Designing a minibinder for a CAP domain protein

A lone phenylalanine stands at the end of an alanine-rich helix in our target, a CAP domain-containing protein from Micrococcales. Its ring is a conspicuous landmark beside such small neighbours, and a helical minibinder of 90 residues starts out lying against it. All structures and binding effects here are computed predictions, and they may be mistaken.

Target sequence: MGLAVAPLPDGRPMVVVVLGYRADDGAIPAASQGAEEALVLTNAERAAFGLPPLTVSADLNTAAQVQADHQASIGEMTHDGNGGFGERLGAVGYRTGAENVAVGQRSVAEVVQGWISSPGHHANIVNEDMTEMGFAVAFGSDGRAYYAQTFGTR

Starting binder: DEEREEIRERFKSLIDQNPKLREVLRKALRGEPVSPEEALEFQSILYGNLELWRAFAAFVLVAGASEESEKLMKAIRKIFRAAYEAAKAQ

Computed backbone of the complex, before any changes:
Amino acid sequence: MGLAVAPLPDGRPMVVVVLGYRADDGAIPAASQGAEEALVLTNAERAAFGLPPLTVSADLNTAAQVQADHQASIGEMTHDGNGGFGERLGAVGYRTGAENVAVGQRSVAEVVQGWISSPGHHANIVNEDMTEMGFAVAFGSDGRAYYAQTFGTR
Amino acid sequence: DEEREEIRERFKSLIDQNPKLREVLRKALRGEPVSPEEALEFQSILYGNLELWRAFAAFVLVAGASEESEKLMKAIRKIFRAAYEAAKAQ
Repeated sequence: MGLAVAPLPDGRPMVVVVLGYRADDGAIPAASQGAEEALVLTNAERAAFGLPPLTVSADLNTAAQVQADHQASIGEMTHDGNGGFGERLGAVGYRTGAENVAVGQRSVAEVVQGWISSPGHHANIVNEDMTEMGFAVAFGSDGRAYYAQTFGTR
Repeated sequence: DEEREEIRERFKSLIDQNPKLREVLRKALRGEPVSPEEALEFQSILYGNLELWRAFAAFVLVAGASEESEKLMKAIRKIFRAAYEAAKAQ
């Protein structure tokens, strides 16, 4: 039974939505729902390793969106573009961070599980020095979704 | 509350429906040895089933709600640690 407090548009609480992955927490839909779903799934993995949860950063979402848009515009999964990752991270006020990218997955859950299953990407997810994350998706003219997950610490 | 209970029971039900997950988790809860192969398989099944992985993520949000939930999280952490060390040795 949903309550309208920071809930999805249909009034269901976020806790119920996360369990069923139904869009029903209104506090999340006004922001990027993809970033909140990615956060919850990333934090589940971190919890399995005994790490504290990350929080979503609007600035890191911006950095992630820049990279997702770049990838979509060129039709290529890459860490390059816009002066490189370090430049993109610095542009949003972070000195320390990491980045995961992907292409082609059909859902946020699928892309996060893909990163978890890849040792290099997994290392970013369970990096104990990170405190915040951002997430974004963009669609290329090839019909594929391009993803970026950006981690940072202040 | 009722929502936390539903989340907890959903995850437990999905675990119980998979004999391999159920067996490995039971071993971890009882302090019995979990081999590197068993730990890797547990993790692989969990990640490979989106419904189960989403249920796990929801469970994590409420895991501090009860002693039973905390014991379950501790067992899962032991399994994940064993799987990580096994994969790293590859």

That phenylalanine is target Phe49, which meets the binder's fifth helix. The fourth helix crosses target Leu41 and the nearby alanines, while the third reaches target Glu45 and Ile116. Each variant makes changes to the incumbent, the best binder so far.

The variant p.Gln43Arg/p.Ile76Leu is a much better predicted binder. In the third helix, Gln43 had no lasting partner, whereas the longer arginine reaches target Ile116. Position 76 stays off the target. The binder also repositions, bringing its Arg81 to target Phe49 and its Lys88 to target Pro119. Credit cannot be divided, and both changes carry forward.

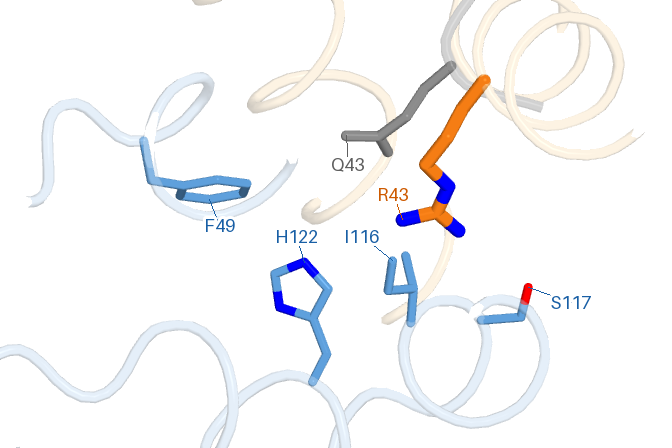
The p.Gln43Arg change near target Phe49, Ile116, Ser117 and His122, with the old side chain gray, the new one orange and target residues blue. Throughout, dashed lines are the polar contacts of just the one model drawn; the discussion ignores those that don't recur across predictions.

For p.Phe56Tyr/p.Lys88Leu, the predicted effect is strongly negative. In the fourth helix, tyrosine keeps the contact with target Ala44 and adds a hydrogen bond to its backbone. Leucine, like lysine, rests on target Pro119. These contacts do not explain the drop.

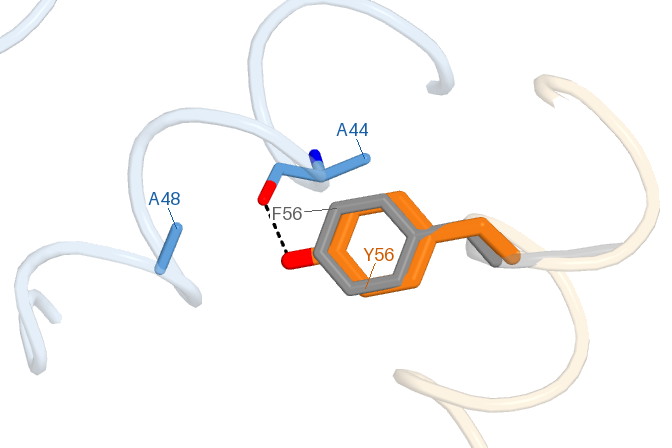
The p.Phe56Tyr change beside target Ala44 and Ala48.

With p.Arg43Trp/p.Ser44His we get a far poorer predicted binder. Tryptophan leaves target Ile116 for Phe49 and His122, and histidine loses serine's faint contact with target Gln113. The binder moves, breaking the salt bridge from its Arg54 to target Glu37. Two bulky neighbours may be hard to accommodate here.

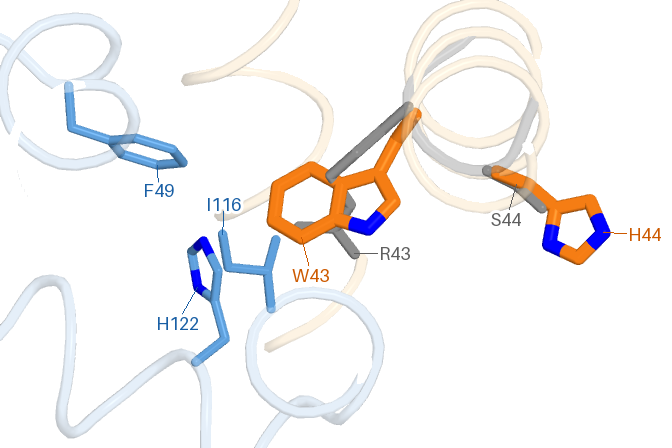
The p.Arg43Trp/p.Ser44His changes near target Phe49, Ile116 and His122, with the old binder overlaid on the new pose.

The single change p.Phe80Leu has a positive predicted effect and joins the incumbent. Both side chains lie against target Ala48, but now binder Arg43 hydrogen-bonds to the backbone of target Ile116, and binder Tyr84 meets target Pro119. A smaller hydrophobic residue may let the fifth helix settle more comfortably.

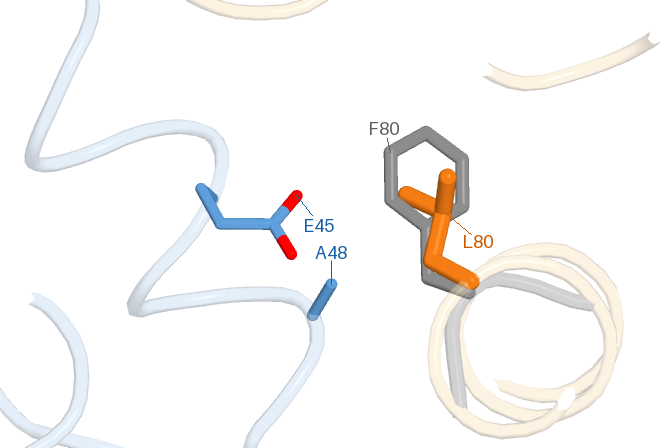
The p.Phe80Leu change near target Glu45 and Ala48, with the old binder superimposed on the new pose.

The pair p.Tyr47Arg/p.Leu61Phe makes a much poorer predicted binder. Tyr47 had hydrogen-bonded to target Glu45 and leaned on Gln113 and Ile116, while Leu61 had no consistent partner. Arginine might seem a match for glutamate, but the variant cannot be placed reliably on the target, so the cause stays uncertain.

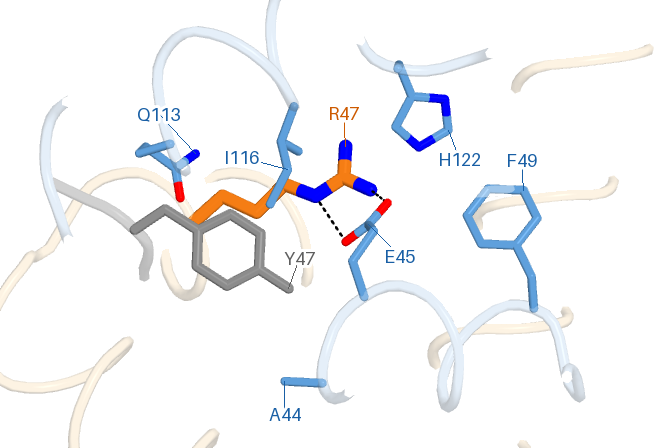
The p.Tyr47Arg change among target Glu45, Phe49, Gln113 and Ile116.

The predicted effect of p.Tyr47Asn/p.Leu80Met is about neutral, so the incumbent stays. Asparagine gives up tyrosine's packing but hydrogen-bonds to target Ser117 and, through backbone, to Gln113. Methionine reaches target Phe49 instead of Ala48. As the binder resettles, its Arg43 forms a salt bridge with target Glu45, perhaps compensating for the missing tyrosine.

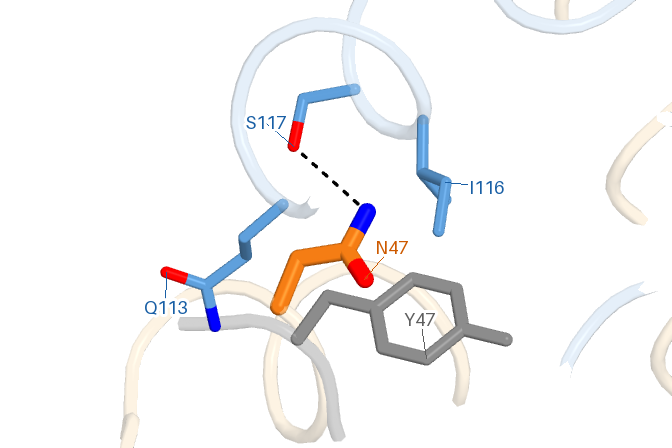
The p.Tyr47Asn change beside target Gln113, Ile116 and Ser117, with the old binder overlaid on the new pose.

Combining p.Gly48Ala/p.Phe56Trp has a large negative predicted effect. Alanine only grazes target Gln113, as glycine did. Tryptophan sits on target Ala48 rather than Ala44, and binder Arg43, Met73 and Leu80 lose packing contacts. The larger ring may be pushing the binder out of position.

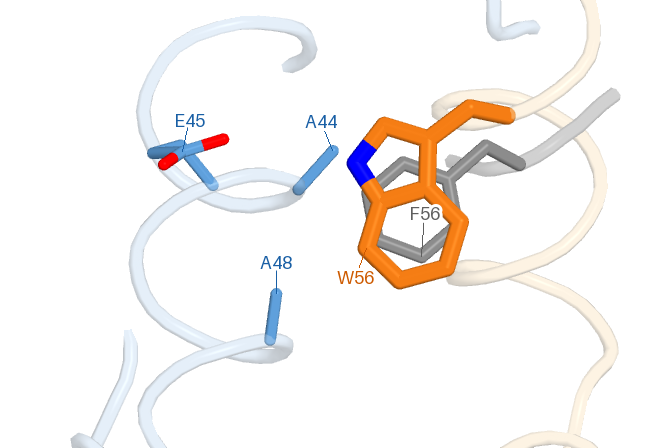
The p.Phe56Trp change near target Ala44, Glu45 and Ala48.

The variant p.Phe56Leu/p.Arg77Ser is a far poorer predicted binder. Phe56 had covered target Ala44, while Arg77, in the fifth helix, lay along target Ala48 and hydrogen-bonded to the backbone of Ala47. Serine is probably too short to do that, but with no trustworthy model of the complex, neither change can be singled out.

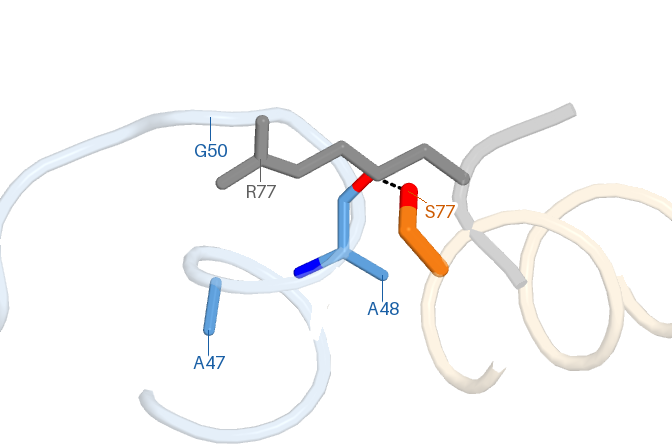
The p.Arg77Ser change beside target Ala47, Ala48 and Gly50.

A better predicted binder comes from p.Arg54Leu/p.Met73Leu, and it becomes the incumbent. In the fourth helix, Leu54 trades the salt bridge with target Glu37 for nonpolar contact with Pro13, on a strand. Leu73 just brushes target Ala48, where methionine had rested on Ala47. The binder shifts, its Arg43 now bonding to the backbone of target Ser117 and its Leu50 meeting target Gln113. The salt bridge appears dispensable, though the gain belongs to the pair.

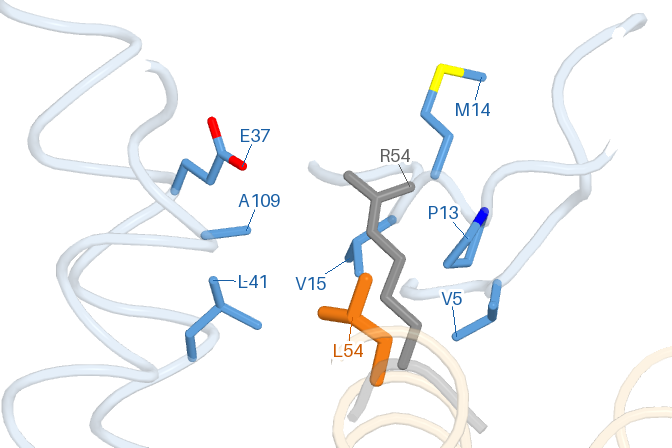
The p.Arg54Leu change near target Val5, Pro13, Val15 and Glu37.

On its own, p.Trp53Met has a negative predicted effect. This fourth-helix tryptophan spans target Leu41, Ala109, Val112, Gln113 and Ile116, and methionine retains only Gln113. A thin, flexible chain apparently cannot cover a mostly hydrophobic patch the way a broad ring does.

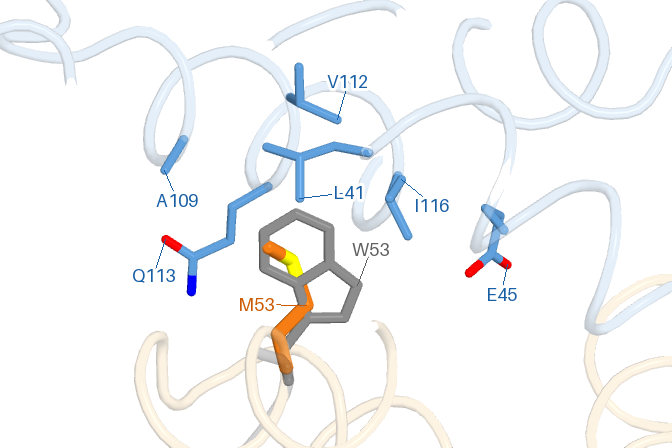
The p.Trp53Met change among target Leu41, Ala109, Val112, Gln113 and Ile116.

With p.Leu50Met/p.Val62Gln, predicted binding is essentially unchanged. Early in the fourth helix, methionine keeps leucine's contacts with target Ala109 and Gln113 and extends to Glu110. Neither residue at position 62 engages the target.

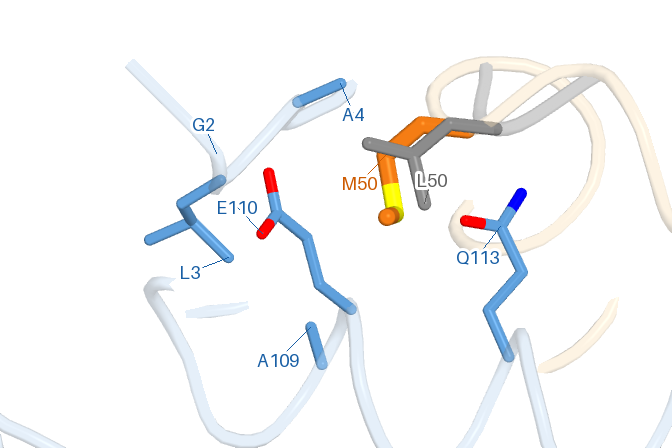
The p.Leu50Met change beside target Ala109, Glu110 and Gln113.

Taken alone, p.Leu50Met also has a neutral predicted effect. The binder moves and methionine again reaches target Glu110, but a nonpolar chain probably gains little from touching a charged residue.

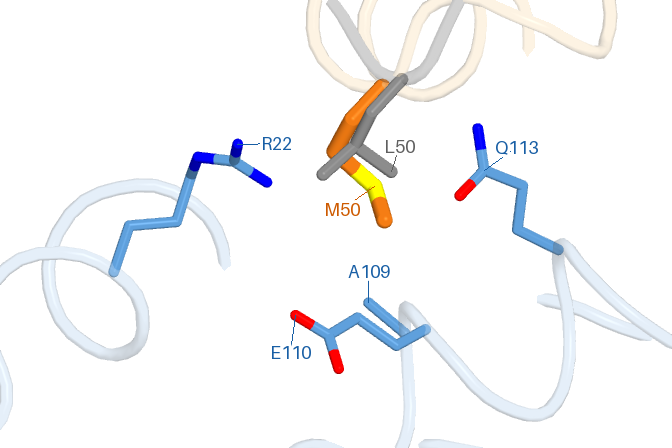
The p.Leu50Met change near target Arg22, Ala109, Glu110 and Gln113.

The combination p.Leu50Met/p.Ala57Val is a comparable predicted binder to the incumbent. Methionine behaves as before, and valine firms up alanine's light contact with target Leu41 and Ala44. There seems to be room for the branched side chain, but no reward.

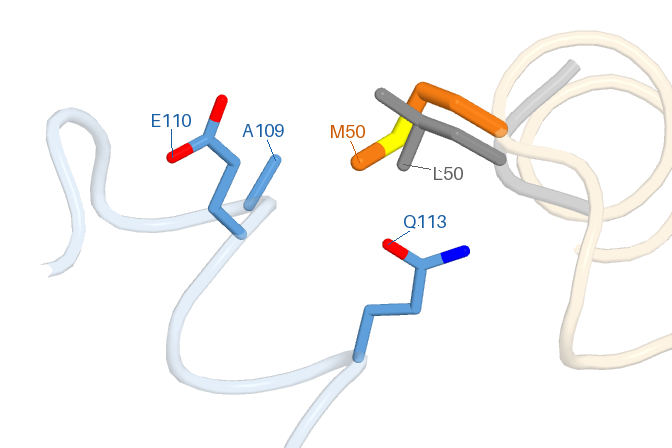
The p.Leu50Met change with target Ala109, Glu110 and Gln113.

For p.Arg43Phe/p.Ala58Ile, the predicted effect is negative. Phenylalanine lies against target Ile116 and His122 but cannot replace arginine's hydrogen bond to the Ser117 backbone. Isoleucine loses alanine's slight contact with target Val5. Both aromatic substitutions at 43 have fared poorly, suggesting a preference for a flexible hydrogen-bond donor, although neither comes alone.

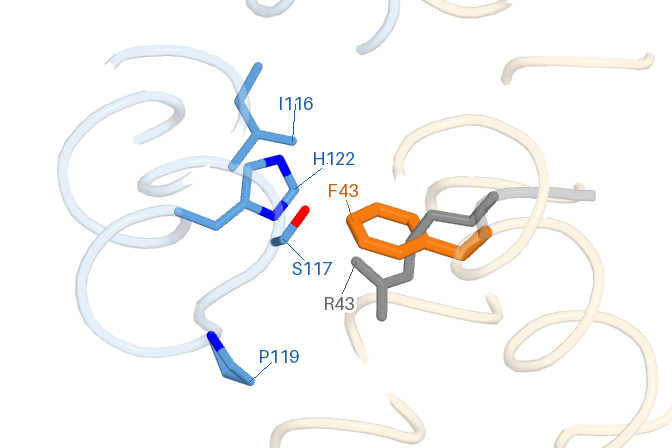
The p.Arg43Phe change near target Ile116, Ser117, Pro119 and His122.

The change p.Leu80Glu gives a much poorer predicted binder. Glutamate still touches target Phe49, which leucine contacts in this incumbent, but it brings negative charge close to target Glu45. The binder shifts, and its Arg43 and Ala87 lose target Ser117 and Pro119, respectively. Repulsion and the cost of partly burying a charge are likely causes.

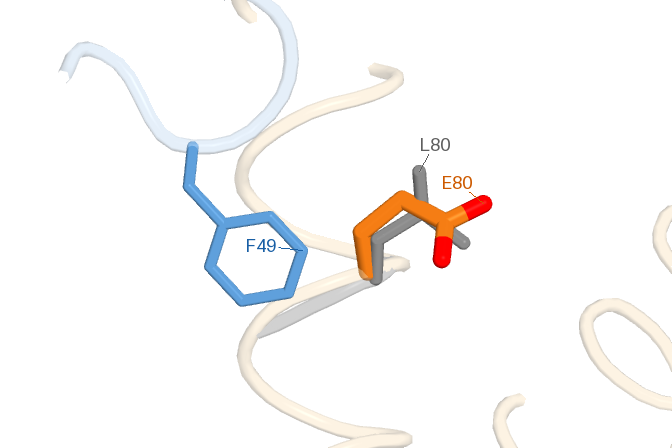
The p.Leu80Glu change beside target Phe49, with the old binder superimposed on the new pose.

The predicted effect of p.Ala57Gly/p.Val60Ser is strongly negative. Val60 had fitted against target Ala47 and Ala48, whereas serine only skims Asn43 and Ala47. Glycine makes faint contact with target Val40 and Ala44, and the binder slides. Losing hydrophobic surface probably loosens the fit, and glycine may also destabilize the fourth helix.

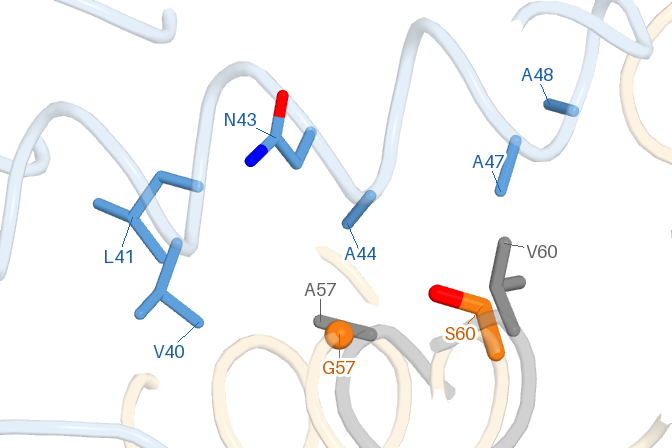
The p.Ala57Gly/p.Val60Ser changes near target Val40, Leu41, Ala44, Ala47 and Ala48.

The variant p.Ile15Val/p.Ala57Val is neither a better nor a poorer predicted binder. Position 15, in the first helix, stays away from the target. Val57 again fits against target Leu41 and Ala44, while binder Leu50 loses target Gln113. The incumbent stands.

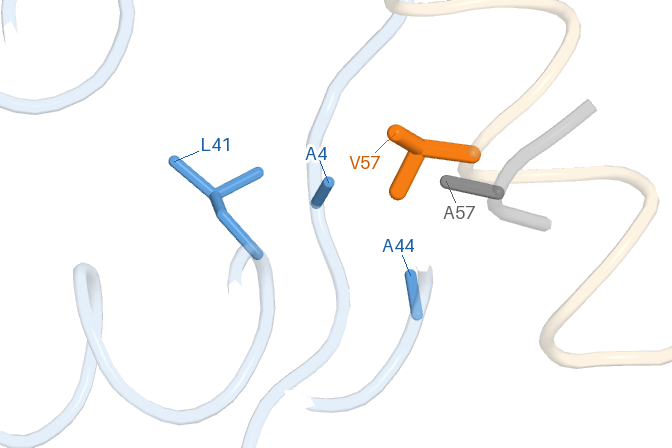
The p.Ala57Val change beside target Ala4, Leu41 and Ala44.

The overall best design carries p.Gln43Arg/p.Arg54Leu/p.Met73Leu/p.Ile76Leu/p.Phe80Leu. It is a much better predicted binder than the start, with a confidently modelled interface.

Final binder: DEEREEIRERFKSLIDQNPKLREVLRKALRGEPVSPEEALEFRSILYGNLELWLAFAAFVLVAGASEESEKLLKALRKILRAAYEAAKAQ

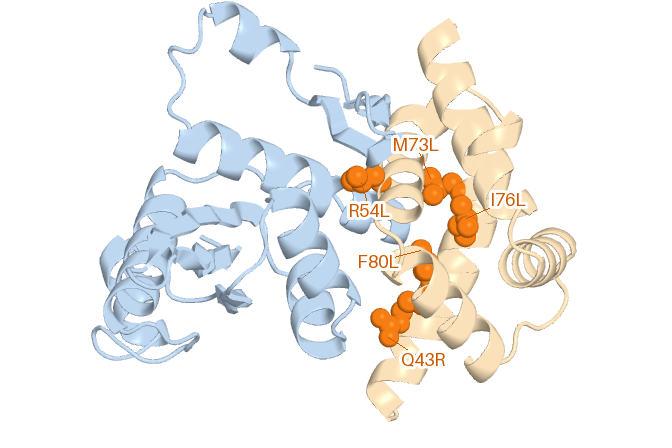
The final complex, with the target pale blue, the binder pale orange and side chains that differ from the start as orange spheres.

The predictions favor a binder that surrounds target Phe49, here with Arg77, Leu80, Arg81 and Tyr84. Binder position 80 suits a medium-sized hydrophobic residue, with leucine preferred to phenylalanine, and acid should be avoided so near target Glu45. Binder Trp53 supplies the broad ring for the patch between target Leu41 and Ile116. Against target Ala47 and Ala48, the predictions favor keeping binder Phe56 and Val60, although the evidence comes from paired changes.

Long arginines at binder positions 43 and 77 reach the target's backbone, and variants with a ring at 43 or serine at 77 are poorer predicted binders. Binder Tyr47 combines packing with a hydrogen bond to target Glu45, though asparagine is tolerated alongside Met80. Leucine serves at binder position 54, while 50 accepts leucine or methionine and 57 accepts alanine or valine. Avoid stripping side-chain surface from 57 and 60 together, and do not expect an added contact alone to improve predicted binding.